Reshaping a nanobody against a bacteriophage head-tail adaptor

The starting design is a nanobody modeled against a Clostridium bacteriophage head-tail adaptor, possibly a single domain of it. All structures and effects on binding here are computed, and none has been tested experimentally.

Target: MDLNTRIDFIIEKNITDEDGFDISTKEVVYSCWANRKVLSASKEFLSSGTDNYKEVVSFGVRYCPFTSELDSLSYKIKHKGKTYNIIQVDDTSKDFIYFKGENVNGQ

Starting nanobody: QVQLVESGGGLVRPGGSLRLSCAASGSSFRFNIMGWYRQAPGKQRELVARILDGGAAQYADSVKGRFTISRDNAKNAVYLQMNSLKPEDTAVYYCNAISVRGDARDYWGQGTQVTVSS

Here is the predicted structure of the unmutated complex.
């Protein structure tokens, strides 16, 4: 498996800025090399007349104690400015963990 | 209201050891990440070590092999064992905890001074 893609695992949290407003921020928890494989990319037209674009990607990373603790409830994956929600974790191999990430509208 | 309280700082000679402790009060939930940051005069606050819910740990390169982070989830506490201390480890050490359960926030302690000098 070719691990040629750099990804970040992030946690999204709220902080209060100097003016007292809550803002969302993304903190990188772990960075690693991954195999990136696009599983699907689709576009749908919403009834409001706007498009909804969805991309699903598999990120395969080496197994280690740290990556084994990165669950889908707490963390997301960031790559090239896109944030992917983790929708599936396949940790059945002792060599690699596969994170299925979903990105909506390039965000 | 959640409070993080650090202890264990102080003055130590080069080569010495200190153990920092930090306990959370006022929280009924467990944090996803707990950790230690430090800030020396005139420098930006930097990560020293962090530890995930299940015990996996990460260290800054400058402390790797000398410092050990651990946590006690039952007490909502995090510890930093600092060995082979150097003058460049002198800083205010801050406890940090992050939860995405509940308010999705991080929390900071007020800091404890560590001074490594002869």
């Amino acid at each position: 498996m070719d691990l040629n893609t750099r990804i970040d695992f992030i946690i999204e949290k709220n902080i209060t800025d100097e003016d007292g407003f809550d803002i969302s921020t993304k903190e990188v928890v772990y960075s690693c090399w991954a195999n990136r494989k696009v599983l699907s990319a689709s576009k749908e037209f919403l009834s409001s007349g706007t498009d909804n674009y969805k991309e699903v990607v598999s990120f395969g990373v080496r197994y280690c104690p740290f990556t084994s603790e990165l669950d889908s409830l707490s963390y997301k994956i960031k790559h090239k400015g896109k944030t992917y929600n983790i929708i599936q974790v396949d940790d059945t191999s002792k060599d690699f963990i596969y994170f299925k990430g979903e990105n909506v509208n390039g965000q | 209201q959640v409070q993080l309280v650090e202890s264990g700082g102080g003055l130590v000679r080069p080569g010495g050891s200190l153990r920092l402790s930090c306990a959370a009060s006022g929280s009924s939930f467990r944090f996803n990440i707990m950790g230690w940051y430090r800030q020396a005069p005139g420098k930006q606050r930097e990560l020293v070590a962090r530890i995930l819910d299940g015990g996996a740990a990460q260290y800054a390169d400058s402390v790797k092999g000398r410092f050990t982070i651990s946590r006690d989830n039952a007490k909502n506490a995090v510890y930093l064992q600092m060995n082979s201390l150097k003058p460049e480890d002198t800083a205010v050490y801050y406890c940090n905890a992050i939860s995405v359960r509940g308010d999705a926030r991080d929390y900071w302690g007020q800091g404890t001074q560590v001074t490594v000098s002869s």

Numbering is sequential along each chain. The binder's CDR1 rests on target Ile11 and Val29, while CDR2 lies against a helix carrying Phe66 and Glu69. CDR3 follows the target strand from Ile11 to Asn14 and forms salt bridges with Lys13 and Asp22. Binder Arg50 and framework residue Tyr37 both engage target Glu27.

Each candidate is built from, and compared with, the best design so far, called the parent sequence. Substitutions always refer to the binder.

1. Problem: Do Arg50→Tyr, Gly55→Lys and Ala57→Met in CDR2, with Asp103→Ser in CDR3, help, hurt or leave binding unchanged? Solution: They are predicted to hurt badly, and no reliable pose emerges. In the parent, Arg50 forms a salt bridge with target Glu27, and the Gly55 backbone hydrogen-bonds to Glu69. The other two positions only graze the target. Tyrosine cannot replace that salt bridge, but four simultaneous substitutions leave the cause open.

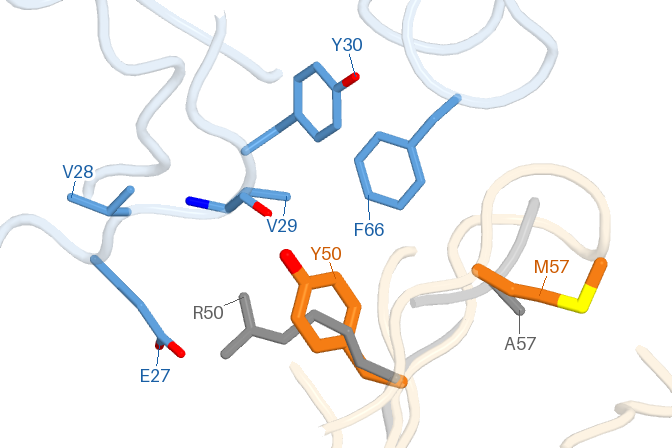
Arg50→Tyr and Ala57→Met overlaid on the parent's pose near target Glu27, Val29 and Phe66, with old side chains gray, new ones orange and target residues blue. Each close-up shows one of several predicted models, with close polar atoms joined by dashes; the text goes by what most predictions agree on, which may be fewer bonds.

2. Problem: Could Gln58→Ile in CDR2 and Val100→Leu in CDR3 give the binder a tighter hold? Solution: Yes, the predicted hold is tighter, and this becomes the parent sequence. Gln58 touched target Phe66 and hydrogen-bonded to the Val29 backbone. Isoleucine gives up that bond and packs against both Tyr30 and Phe66, an aromatic patch that plausibly suits a nonpolar side chain. Binder Arg50 takes over the Val29 bond. Leu100 keeps valine's contact with target Ile11 but loses Ser74 in this model. Neither substitution can be credited alone.

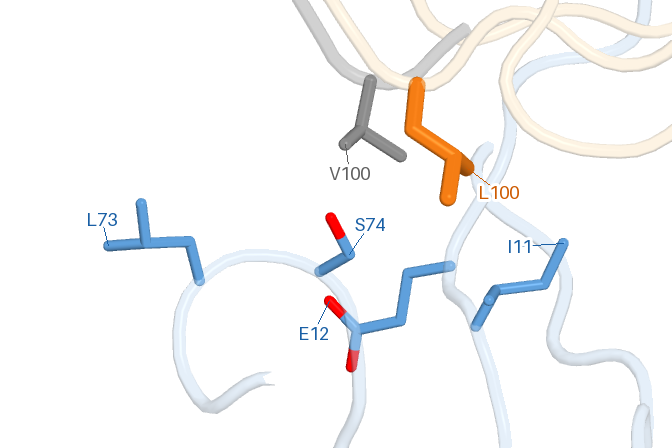
Val100→Leu beside target Ile11 and Ser74.

3. Problem: How does a candidate with Leu52→Met and Ala56→Met in CDR2 fare against the parent? Solution: It fares far worse in the prediction. Both old residues packed against target Phe66 and Glu69. The methionines keep Phe66 but leave Glu69, with Met52 reaching Val29 and Met56 reaching Tyr30 and Cys64. The pose shifts, breaking hydrogen bonds from binder Tyr37, Arg50 and Gly54 and bringing binder Asp53 near the like charge of target Asp71. The longer side chains may push the loop out of place.

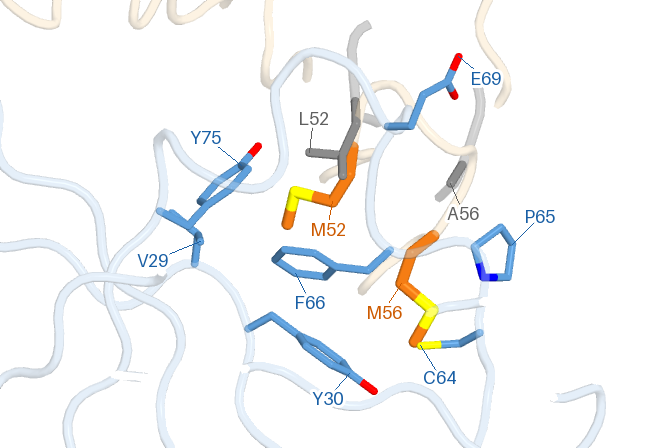
Leu52→Met and Ala56→Met among target Val29, Tyr30, Phe66 and Glu69.

4. Problem: How would you rate Arg50→His, Leu52→Ile, Gly54→Pro and Ile58→Thr, all in CDR2? Solution: They are predicted to hurt severely, leaving no dependable pose. Histidine is shorter than the arginine that reaches target Glu27, and proline lacks the backbone NH that glycine can offer Glu69. The other two substitutions alter the side chains covering Phe66. Any of these could contribute.

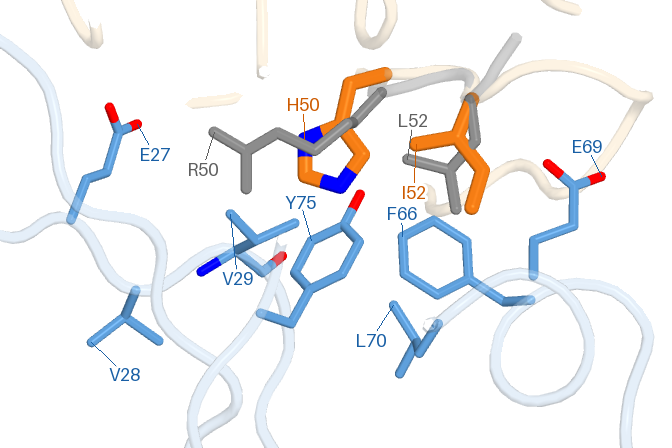
Arg50→His and Leu52→Ile overlaid on the parent's pose near target Glu27, Phe66 and Glu69.

5. Problem: Could Arg105→Phe and Asp106→Ser in CDR3 tighten the grip? Solution: No, the expected grip is far looser, with no trustworthy pose. Arg105 forms a salt bridge with target Asp22 and a hydrogen bond with Thr16, while Asp106 pairs with Lys13. Neutral replacements remove both charge pairs, which probably outweighs any relief from Asp106 sitting near the like-charged target Glu27.

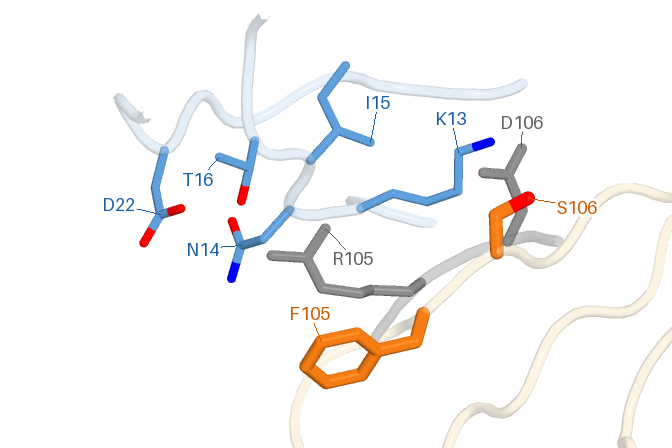
Arg105→Phe and Asp106→Ser near target Lys13, Thr16 and Asp22.

6. Problem: How does Ile58→Asn in CDR2 compare with the parent? Solution: Its predicted binding is far worse, and the model finds no convincing pose. Isoleucine packs against target Tyr30 and Phe66. Asparagine is similar in size but polar, so it likely covers those rings poorly, and it may be too short to make the backbone bond that the original glutamine made.

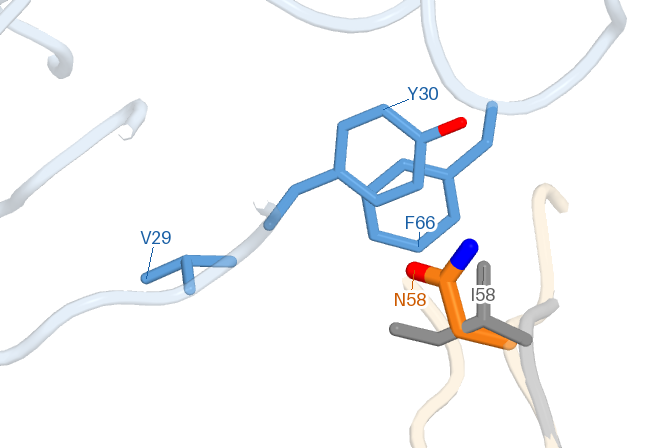
Ile58→Asn overlaid on the parent's pose beside target Tyr30 and Phe66.

7. Problem: Is Leu52→Tyr in CDR2 helpful, harmful or neutral? Solution: It is predicted to be very harmful, with no clear docking position. Leucine fits against target Phe66 and Glu69, and a rigid phenol ring is probably too bulky for that space.

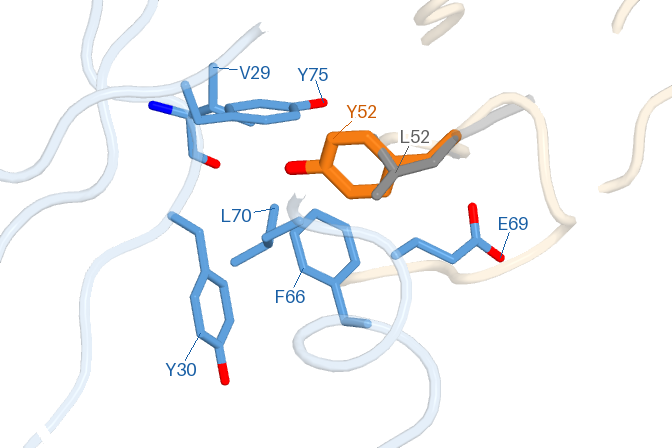
Leu52→Tyr overlaid on the parent's pose near target Phe66 and Glu69.

8. Problem: Could Ala57→Trp in CDR2 strengthen the hold? Solution: No, the modeled hold is much looser. Tryptophan merely brushes target Phe66, as alanine did, while binder Ile33 loses its packing on Ile11 and Tyr75. The large ring adds no real contact and may disturb the neighboring loop.

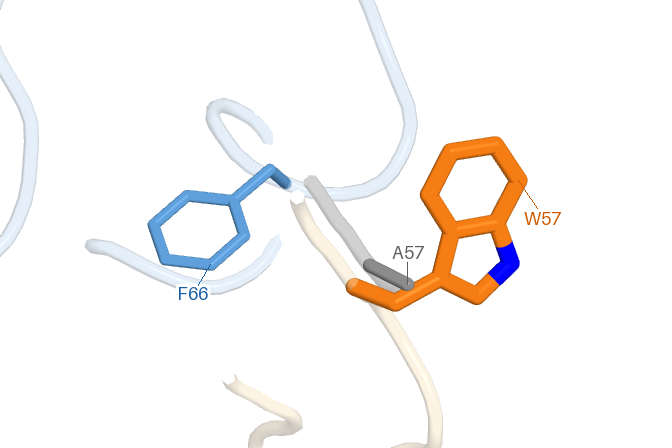
Ala57→Trp beside target Phe66.

9. Problem: How does Ala104→Gln in CDR3 fare against the parent? Solution: It fares better in the prediction and is carried forward. Position 104 keeps its backbone hydrogen bond with target Asn14, though alanine's packing on Lys13 disappears, as does binder Ile33's on Tyr75. Meanwhile, binder Arg101 gains a salt bridge with Asp71 and a hydrogen bond with Ser74. The benefit may be indirect, arising from how the loop settles.

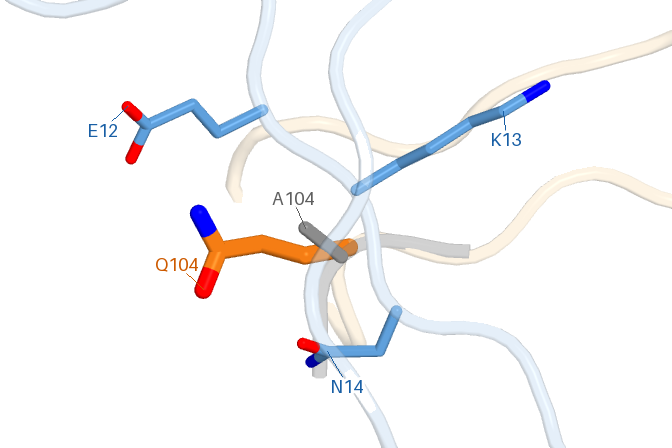
Ala104→Gln beside target Lys13 and Asn14.

10. Problem: How would you rate Arg50→Ser in CDR2 together with Arg101→Val, Arg105→Tyr and Asp106→Val in CDR3? Solution: They are expected to hurt greatly, and no credible pose remains. The old residues form salt bridges with target Glu27, Asp71, Asp22 and Lys13, respectively. Every replacement is uncharged, which suggests that charge pairing matters without showing which pair matters most.

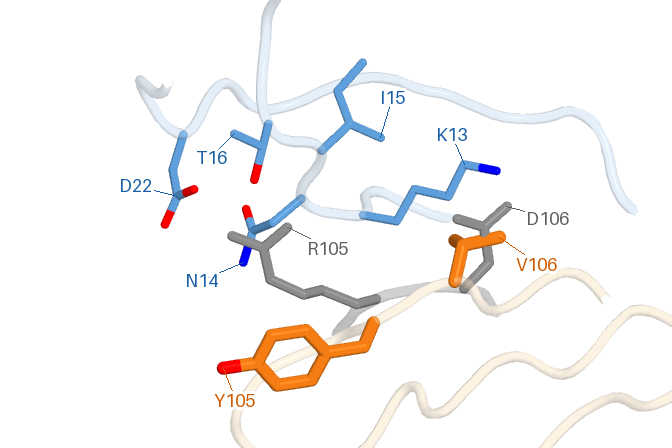
Arg105→Tyr and Asp106→Val overlaid on the parent's pose near target Lys13, Thr16 and Asp22.

11. Problem: Could Asp103→Thr in CDR3 make the binder hold more tightly? Solution: No, the computed hold is far looser. Threonine packs against target Asn14, which aspartate only skimmed, and binder Gln104 picks up Lys13. However, binder Arg101 loses both Asp71 and Ser74, and Ile33 loses Ile11. In this parent, the local gain seems to cost more useful contacts elsewhere.

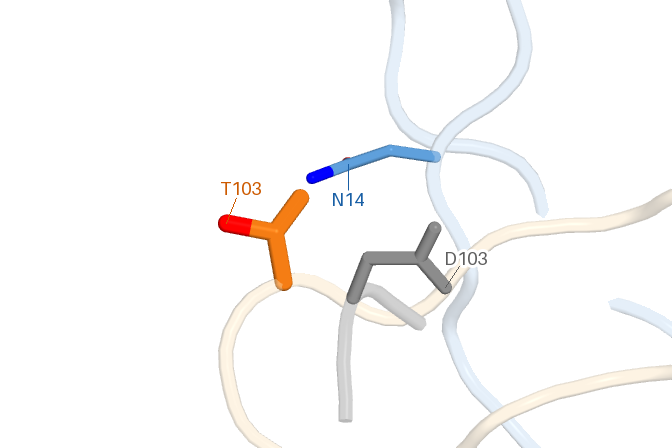
Asp103→Thr beside target Asn14.

12. Problem: Briefly, how does Gln104→Lys in CDR3 compare with the parent? Solution: It is predicted to fare about equally, so glutamine stays. Both residues bond to target Asn14 through the backbone, which may explain why one long polar side chain can stand in for another.

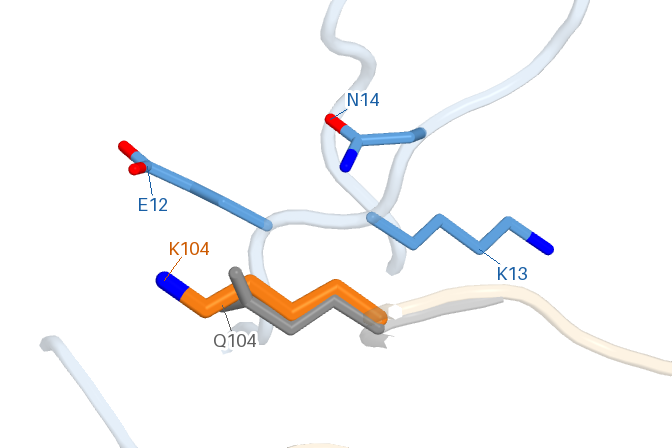
Gln104→Lys near target Glu12, Lys13 and Asn14.

13. Problem: Do Ile33→Gly in CDR1 and Asp106→Tyr in CDR3 help, hurt or make no difference? Solution: They hurt heavily in the prediction, which yields no reliable pose. Glycine has no side chain to replace isoleucine's packing on target Ile11 and Val29, and tyrosine cannot form aspartate's salt bridge with Lys13. Either loss could be responsible.

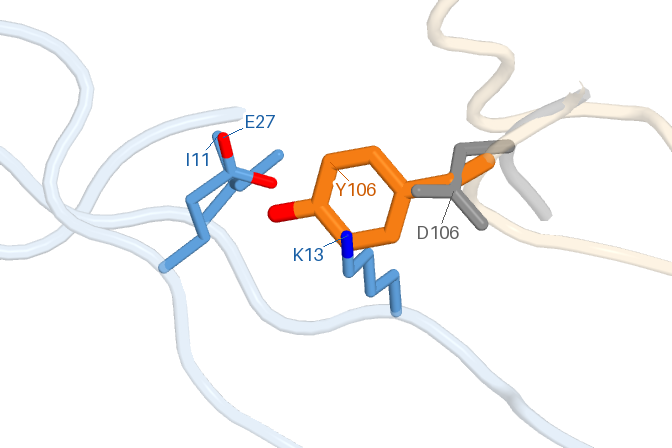
Asp106→Tyr overlaid on the parent's pose near target Ile11, Lys13 and Glu27.

14. Problem: Could Ile58→Phe in CDR2 improve the hold? Solution: No, the predicted hold is looser. Phenylalanine retains target Phe66 but loses Tyr30. The setback is smaller than with asparagine, suggesting that nonpolar character helps here and that isoleucine's branched shape fits better than a flat ring.

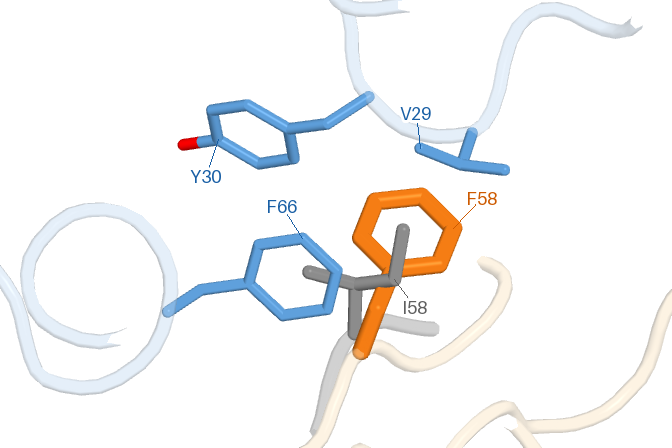
Ile58→Phe beside target Tyr30 and Phe66.

15. Problem: How does a candidate with Leu100→Val and Gln104→Phe in CDR3 fare? Solution: It fares worse than the parent in the model. Valine touches target Ile11 and Ser74, as leucine does in the current parent, and Phe104 keeps the backbone bond to Asn14. The contacts do not explain the decline.

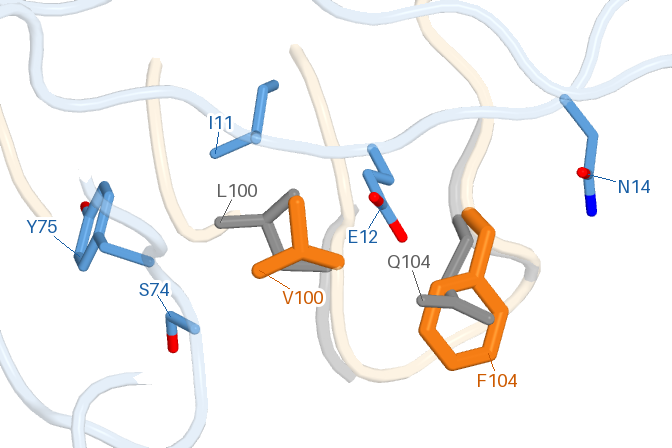
Leu100→Val and Gln104→Phe near target Ile11, Asn14 and Ser74.

16. Problem: How would you rate Ala56→Gly in CDR2? Solution: It is predicted to help, and it joins the parent sequence. Glycine gives up alanine's packing on target Pro65, Phe66 and Glu69 but keeps the backbone hydrogen bond to Glu69. Binder Arg50 now packs against Phe66. Removing the methyl group may let the loop settle more comfortably against the helix.

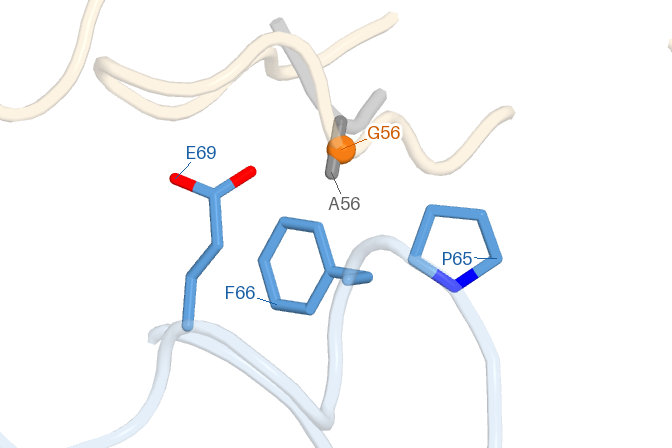
Ala56→Gly beside target Pro65, Phe66 and Glu69.

17. Problem: Could Asn32→Asp in CDR1, Asp53→Tyr and Gly54→Lys in CDR2, and Asp103→Thr in CDR3 give a tighter hold? Solution: Yes, the modeled hold is tighter, and all four are kept. Positions 53 and 54 retain their backbone bonds to target Glu69, and Lys54 adds packing against it. Trading an acid for tyrosine and adding lysine may suit this acidic neighborhood. Binder Arg50 gains a bond to the Val28 backbone, while Ile33 loses Ile11. Position 32 has no steady contact either way, and Thr103 gives up a backbone bond that Asp103 makes to Asn14 in this parent. Asp103→Thr was unfavorable alone in an earlier parent, so it may be tolerated here without contributing.

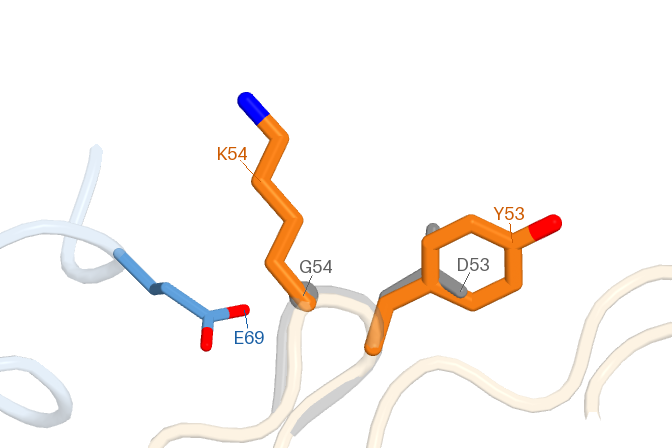
Asp53→Tyr and Gly54→Lys beside target Glu69.

That last candidate is the best overall, with a confidently modeled interface and predicted binding far better than the starting design's. It carries Asn32→Asp, Asp53→Tyr, Gly54→Lys, Ala56→Gly, Gln58→Ile, Val100→Leu, Asp103→Thr and Ala104→Gln.

Final nanobody: QVQLVESGGGLVRPGGSLRLSCAASGSSFRFDIMGWYRQAPGKQRELVARILYKGGAIYADSVKGRFTISRDNAKNAVYLQMNSLKPEDTAVYYCNAISLRGTQRDYWGQGTQVTVSS

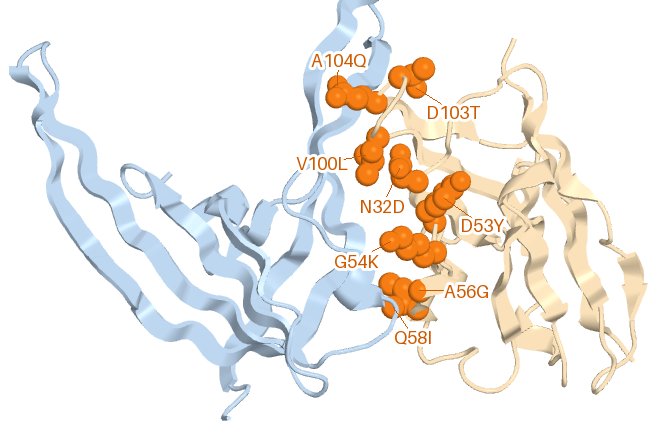
The final complex, with the target pale blue, the binder pale orange and side chains that differ from the start as orange spheres.

For this target, the predictions favor a CDR2 that presents the backbone of positions 53 to 56 to target Glu69, with glycine at 56. They favor medium-sized aliphatic side chains on the nonpolar surfaces: binder Leu52 on Phe66, Ile58 on Tyr30 and Phe66, Ile33 on Val29, and Ile98 and Leu100 on Ile11. Position 104 bonds through its backbone and does well with glutamine or lysine.

The best models also keep binder Tyr37 bonded to target Glu27, and pair binder Arg50, Arg101, Arg105 and Asp106 with target Glu27, Asp71, Asp22 and Lys13, although none of these was varied alone. The predictions argue against stripping those charges, placing large rings at 52, 57 or 58, putting methionine at both 52 and 56, or using a short polar side chain at 58.